The target was the KH-like domain of Der, a ribosome-assembly GTPase, from Levilactobacillus brevis.

Target sequence: KRVQSATLNDVVMDAIALNPTPSDNGKRLRVYYATQVAIAPPTFVVFVNDPKMMHFSYERFLENQIREHFDFEGTPIHLIERARK

Starting antibody Fv: VH: QVQLVESGGGVVRPGRSLRLSCAASGFTFSSYEMNWVRQAPGKGLEWVAYIYDKGNTKYYRDSVKGRFTISRDDSKNTLYLQMNSLRTEDTAVYYCARMNESKPSRGIHYYWMDVWGLGTTVTVSS VL: DIVMTQSPLSLSVTPGEPASISCRSSQSLVDFLGKNILDWYLQKPGHSPQLLIYLASRRHSGVPDRFSGSGSGTEYTLKISRVEAEDVGVYYCMQNLRKPFTFGQGTKLEIK

Structure prediction before any mutation:
Amino acid sequence: KRVQSATLNDVVMDAIALNPTPSDNGKRLRVYYATQVAIAPPTFVVFVNDPKMMHFSYERFLENQIREHFDFEGTPIHLIERARK
Amino acid sequence: QVQLVESGGGVVRPGRSLRLSCAASGFTFSSYEMNWVRQAPGKGLEWVAYIYDKGNTKYYRDSVKGRFTISRDDSKNTLYLQMNSLRTEDTAVYYCARMNESKPSRGIHYYWMDVWGLGTTVTVSS
Amino acid sequence: DIVMTQSPLSLSVTPGEPASISCRSSQSLVDFLGKNILDWYLQKPGHSPQLLIYLASRRHSGVPDRFSGSGSGTEYTLKISRVEAEDVGVYYCMQNLRKPFTFGQGTKLEIK
Repeated sequence: KRVQSATLNDVVMDAIALNPTPSDNGKRLRVYYATQVAIAPPTFVVFVNDPKMMHFSYERFLENQIREHFDFEGTPIHLIERARK
Repeated sequence: QVQLVESGGGVVRPGRSLRLSCAASGFTFSSYEMNWVRQAPGKGLEWVAYIYDKGNTKYYRDSVKGRFTISRDDSKNTLYLQMNSLRTEDTAVYYCARMNESKPSRGIHYYWMDVWGLGTTVTVSS
Repeated sequence: DIVMTQSPLSLSVTPGEPASISCRSSQSLVDFLGKNILDWYLQKPGHSPQLLIYLASRRHSGVPDRFSGSGSGTEYTLKISRVEAEDVGVYYCMQNLRKPFTFGQGTKLEIK
């Protein structure tokens, strides 16, 4: 199953509105955009300023938001953080 | 009541494979995420792998990626670790551990390993 | 990777006396909601590990109240107010703030 990128980005931005992204030493994890790169299993890349700033619980929160919105319940999904630069 | 029992350990030469099993009882296995943690002889604890309770999302420590596969069969209440291309540094007691989670707060959960298995010993030697 | 460093690596305590074990992390363990993502485990001789403290200060069910955890940021402490013979073993701190999850090297507690 492949999702539309515009809708995926809306879901991610809505999730960030619920819970602001992690910050570390005054620097905030910034999310630039997301895209789907695979379908078996569904794999999503979130482009960020620094992937090392992701927190386990926050990543799980984002995964659950994507799973719920696109009805992937019971389906493994992979979320990957990549640096844009 | 709540119990995890590992099996499948043994003595093998480098390059061989082993499959570890972790039998769960006393709780709803399908509702819990699971870990493998190992302990080399005389050494400390080292996290190995993690598997999500929904779907098959999996994470591994770098030194085992591509060689080890964590999996689960919820119908059999069993967690597995397939270990291929074993190396002497993989020698350890292997524990399975249940990951418990907090009630959500703003959709956020927190996690800790609240139940551990008895351990099974893997020895890789020439 | 977040490196977890425990001190002391070993201590010998007279029964009834207090004990204190420190854990330092190479990076802050405070998450985006201000929680301290640090657990403590005890491995008694010949046994598998057992959970003592989660979220830095919360006692797991069945853990005696003589065990307490505190700390924030990069510095955490496990205290035992009065050591008993059953407390002998190796204590580990552990973080699951960021993957890979990492443990401290362990602190062995012995009775004098």

The site centred on the helix spanning F56 to E63, flanked by the stretches L18–D24 and P76–H78. Antibody residues are marked HC (heavy chain) or LC (light chain) and numbered sequentially along each chain; unmarked residues belong to the target. All structures and binding outcomes were computed rather than measured. Each round modified the parent, the best design up to that point.

## Round 1

HC H109→Y was predicted to leave binding about the same, and the parent was kept. Tyrosine only grazed S57, suggesting that the backbone hydrogen bond previously made there was dispensable.

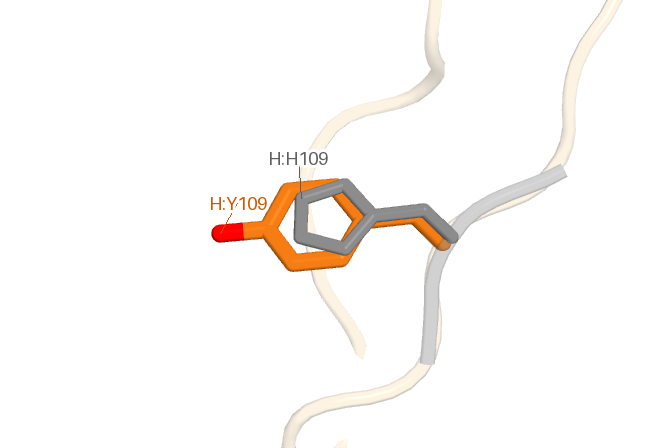
HC H109→Y, with the old side chain gray and the new one orange; target residues, blue elsewhere, were too distant to draw. Each close-up shows one of several predicted models, with close polar atoms joined by dashes; the text counts only contacts that most of the models share.

## Round 2

HC R106→G was predicted to weaken binding and was dropped. Glycine kept the backbone hydrogen bond to N19, but arginine's additional bonds to N19 and the L18 backbone disappeared, probably loosening this edge of the interface.

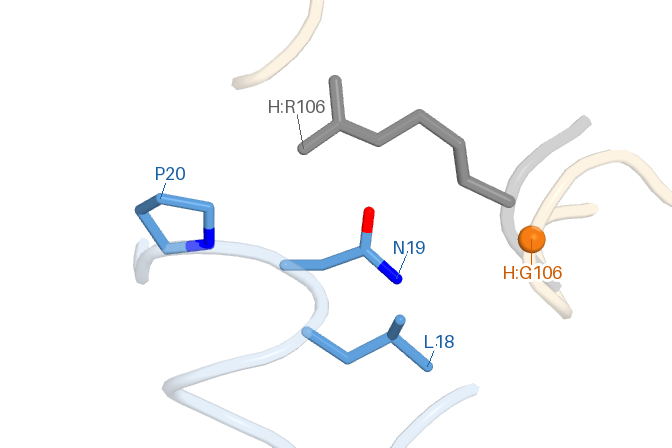
HC R106→G beside L18, N19 and P20.

## Round 3

HC Y52→A/D53→E/R106→G made little predicted difference and was not retained. Alanine gave up hydrogen bonds to R60 and N64, glycine again lost L18, and glutamate made no steady contact. Gains elsewhere, including a salt bridge from HC K54 to E73, may have compensated.

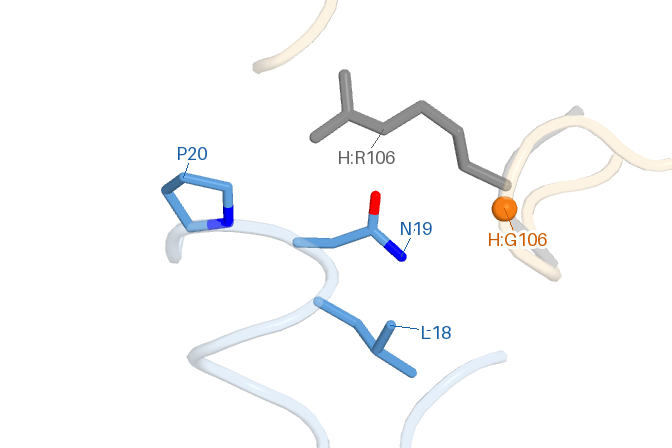
HC R106→G within the combined variant, near L18, N19 and P20.

## Round 4

With HC T57→D/I108→S and LC R98→K, predicted binding was essentially unchanged, so the parent stayed. Lysine added packing on M53 and H55. Aspartate engaged H78 but sat near the like-charged E63, while serine lost isoleucine's packing on N19 and F61. These effects may have cancelled.

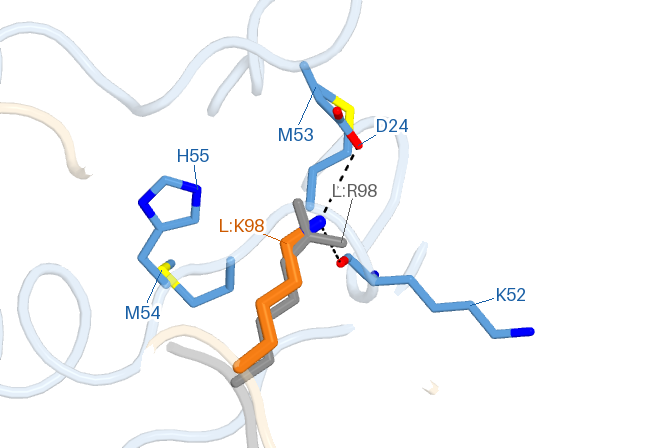
LC R98→K with D24 and K52–H55.

## Round 5

HC Y50→F was predicted, with some doubt, to bind more weakly and was set aside. The ring still lay against F56, but removing the hydroxyl cost a hydrogen bond to R60. The salt bridge from HC E33 to R60 also vanished, suggesting a disturbed polar network.

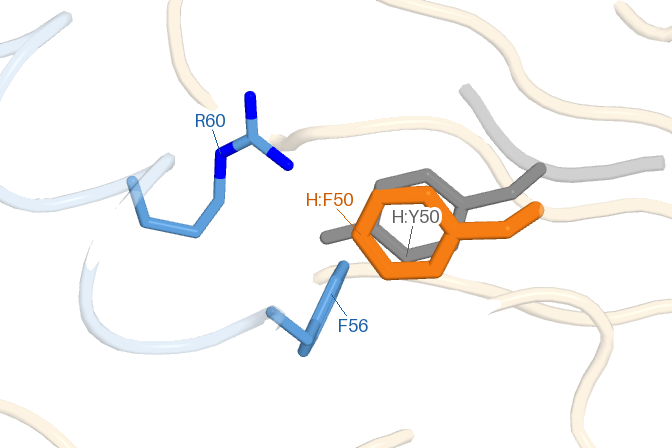
HC Y50→F beside F56 and R60.

## Round 6

HC G55→V/G107→W with LC F32→N was expected to hurt and was discarded. Valine gained packing on P76, and tryptophan on N19 and F61. Asparagine formed hydrogen bonds to N19 and P20 but surrendered the ring's contacts with P22, H55 and S57, while HC Y52 lost R60. No single replacement could be blamed.

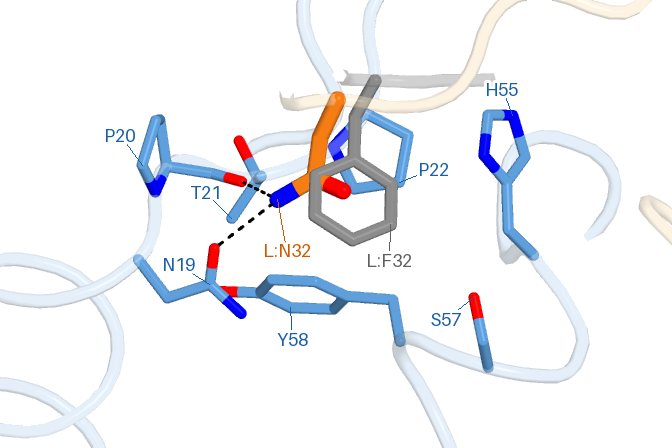
LC F32→N among N19–P22, H55, S57 and Y58.

## Round 7

The HC R106→F variant was predicted to bind more weakly, leaving the parent in place. Like glycine, phenylalanine kept only the backbone hydrogen bond to N19. Bulk apparently could not substitute for arginine's hydrogen-bond donors.

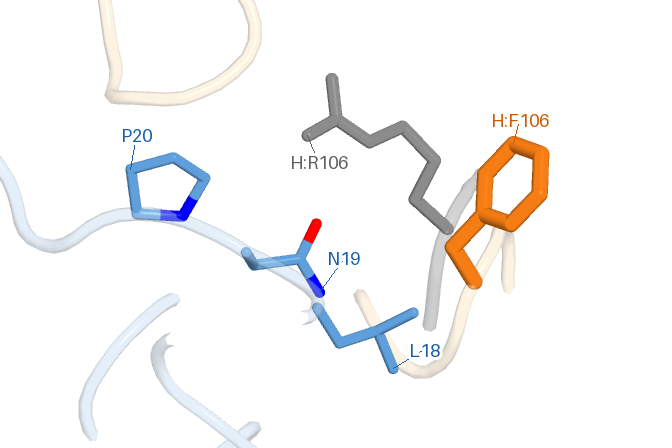
HC R106→F beside L18, N19 and P20.

## Round 8

Weaker binding was predicted for HC Y52→W/T57→M with LC F32→W, and none was kept. Both HC replacements traded hydrogen bonds for packing, tryptophan along the helix and methionine on I77 and H78. LC W32 bonded to the P20 backbone but left S57. Lost polar contacts, including that of HC Y111 with R60, may have outweighed the added surface.

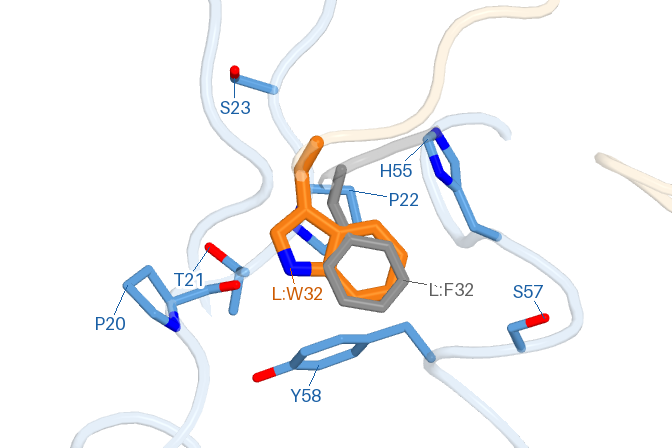
LC F32→W among P20–S23, H55, S57 and Y58.

## Round 9

LC R98→K alone was predicted to strengthen binding and gave the new parent. Lysine preserved the D24 salt bridge and the hydrogen bond to the K52 backbone, while its slimmer side chain also settled against M53 and H55. The accompanying replacements in round 4 had probably masked this benefit.

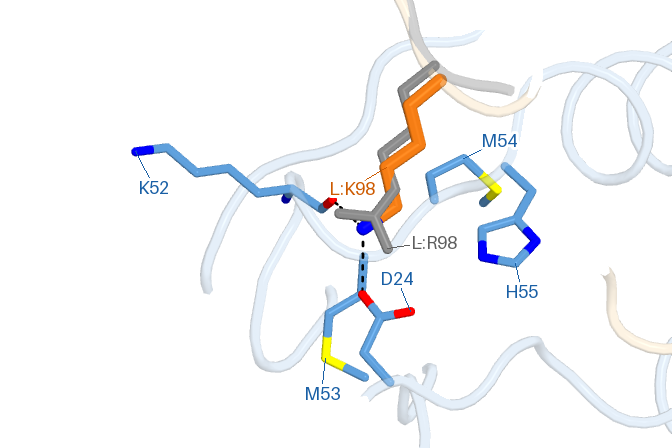
LC R98→K with D24 and K52–H55.

## Round 10

HC E33→W/N56→I with LC L97→N was predicted to weaken binding and was not adopted. Isoleucine added contact with P41, but tryptophan exchanged the R60 salt bridge for packing, and asparagine lost leucine's contact with H55. HC Y50 and HC Y52 also stopped hydrogen bonding to R60, possibly leaving its charge poorly satisfied.

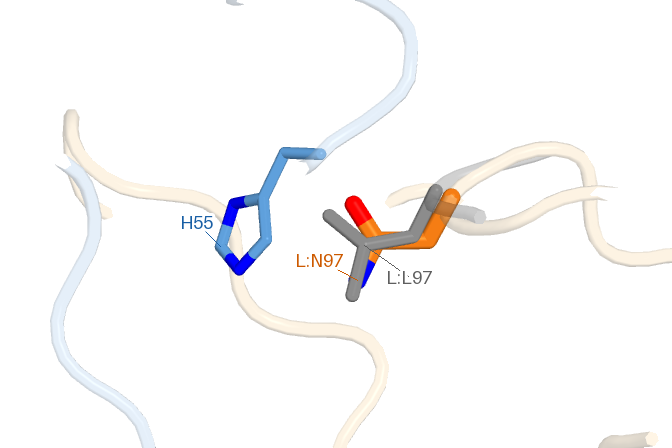
LC L97→N beside H55.

## Round 11

The HC Y52→L/N56→V/I108→V variant was predicted to bind more tightly and became the parent. Leucine still rested on R60, without tyrosine's hydrogen bonds to R60 and E63. HC V56 reached P41 as well as P76, and HC V108 kept F61 while releasing N19. A nonpolar side chain plausibly suited the prolines, although no replacement was tested alone.

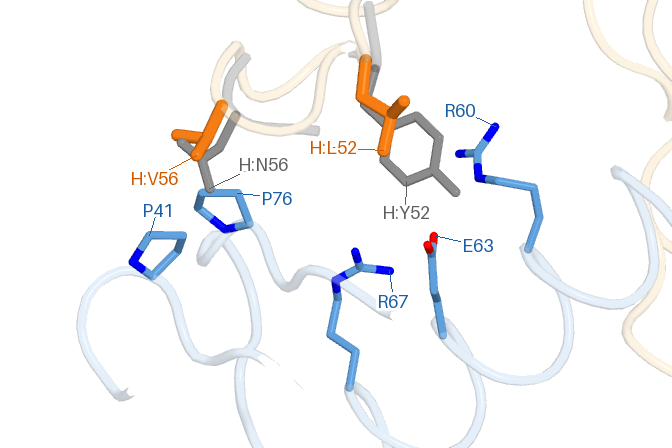
HC Y52→L/N56→V with P41, R60, E63, R67 and P76.

## Round 12

LC D31→K was expected to hurt greatly and was rejected. Aspartate had only brushed H55, and the variant could not be placed reliably on the target, so the contacts did not explain the cost of this charge reversal.

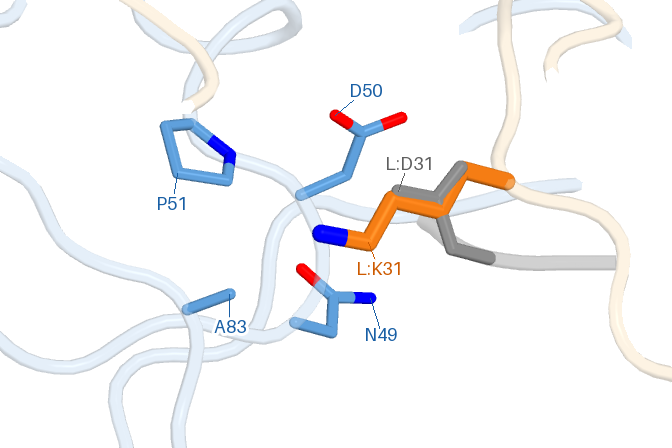
LC D31→K, with the old binder overlaid on the new pose, near N49, D50, P51 and A83.

## Round 13

HC D53→E had no appreciable predicted effect and was not carried forward. Neither acidic side chain contacted the target steadily.

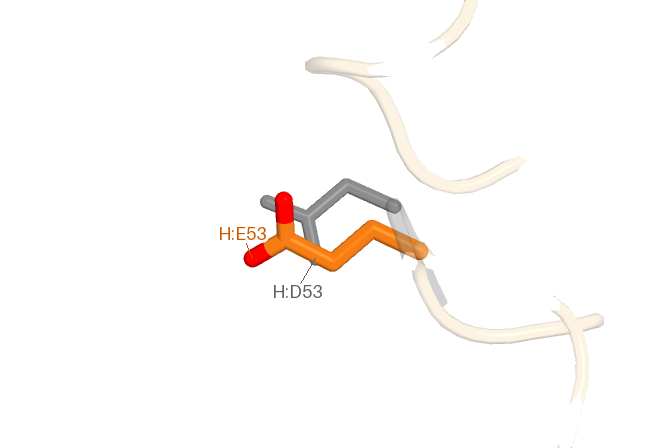
HC D53→E, with no target residue near enough to draw.

## Round 14

Predicted binding held steady with HC Y111→F, and the parent was kept. Phenylalanine maintained packing on F56 and R60 without the hydrogen bond to R60, suggesting that this hydroxyl mattered less than that of HC Y50.

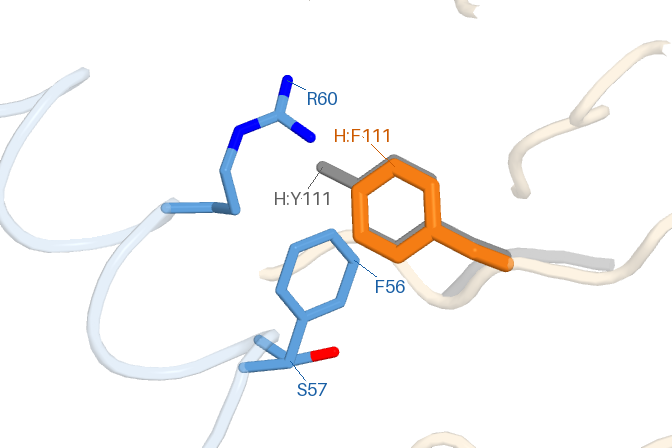
HC Y111→F beside F56, S57 and R60.

## Round 15

HC D53→E/S105→L with LC L33→Q was expected neither to help nor to hurt, so the parent stood. Neither HC position engaged the target steadily. Glutamine gained a hydrogen bond to N19, perhaps offset by those lost from HC R106 to L18 and HC H109 to S57.

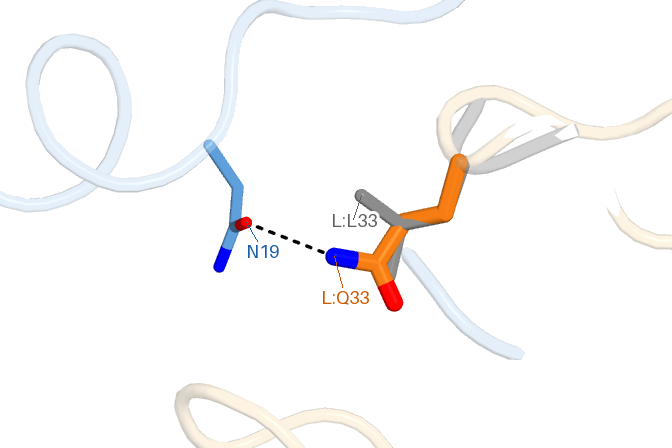
LC L33→Q beside N19.

## Round 16

HC E33→I/K54→G/P104→G was expected to help, and all were carried forward. Isoleucine lay against F56, as did HC L52, while HC D53 took over the R60 salt bridge from HC E33. HC G54 largely lost contact with P76, and HC G104 made no steady contact. The glycines may have let the loops adjust, but individual contributions were unresolved.

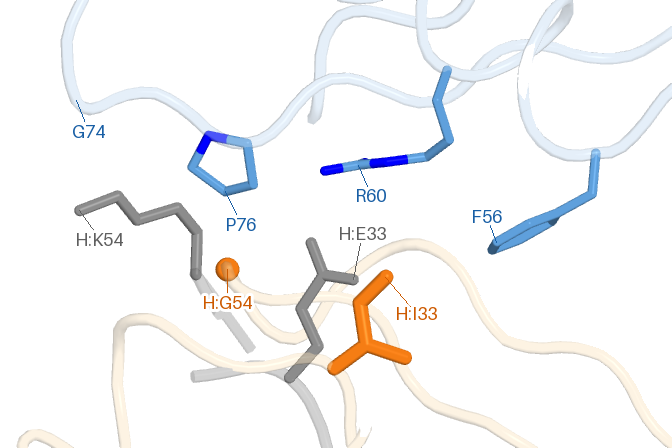
HC E33→I/K54→G with F56, R60, G74 and P76.

## Round 17

HC G54→V with LC F32→Y/F101→M was predicted to weaken binding sharply and was discarded. Valine reached R67, tyrosine lost S57, and methionine still touched F56. HC I33 and HC L52 left F56, and the salt bridge from HC D53 to R60 broke. This disruption probably mattered, though it could not be assigned to one replacement.

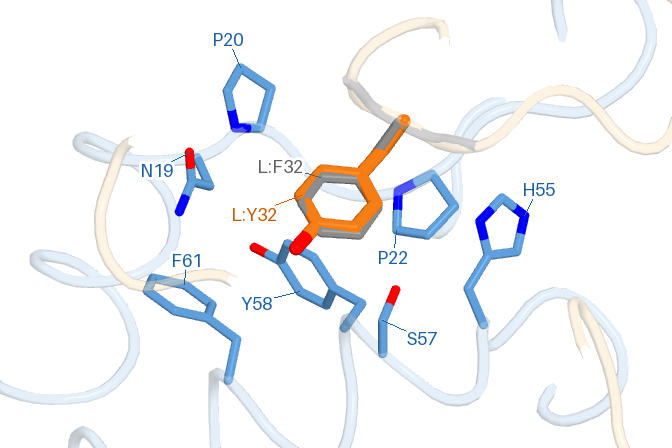
LC F32→Y near N19, P22, H55, S57, Y58 and F61.

## Overall design and site preferences

The best design came from round 16. It carried HC E33→I/Y52→L/K54→G/N56→V/P104→G/I108→V and LC R98→K, and was predicted to bind far more tightly than the starting antibody, with a confidently modelled interface.

Final sequence: VH: QVQLVESGGGVVRPGRSLRLSCAASGFTFSSYIMNWVRQAPGKGLEWVAYILDGGVTKYYRDSVKGRFTISRDDSKNTLYLQMNSLRTEDTAVYYCARMNESKGSRGVHYYWMDVWGLGTTVTVSS VL: DIVMTQSPLSLSVTPGEPASISCRSSQSLVDFLGKNILDWYLQKPGHSPQLLIYLASRRHSGVPDRFSGSGSGTEYTLKISRVEAEDVGVYYCMQNLKKPFTFGQGTKLEIK

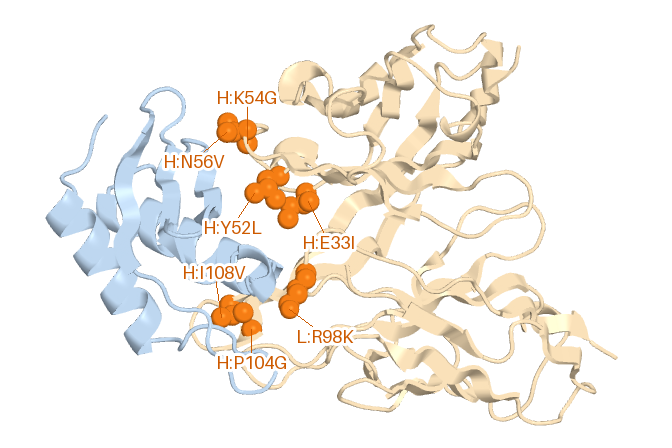
The final complex, with the target pale blue, the binder pale orange and side chains differing from the start as orange spheres.

The predictions favored nonpolar surfaces around F56, supplied by HC I33, HC Y50, HC L52, HC Y111 and LC F101, together with an acidic partner for R60, finally HC D53. Small aliphatic side chains appeared to suit P41 and P76 (HC V56) and F61 (HC V108). At the edges, the favored design offered hydrogen bonds from HC R106 to L18 and N19 and from HC T57 to I77 and H78. LC K98 and LC K99 supplied positive charges for D24 and E59, while LC L97 covered H55 and LC F32 lay against P22 and Y58.

The predictions disfavored lysine in place of LC D31, removing the donors of HC R106 without compensation and, less certainly, removing the HC Y50 hydroxyl. Combinations that replaced LC F32 or left R60 without a salt bridge were also predicted to bind more weakly, even when they added packing elsewhere.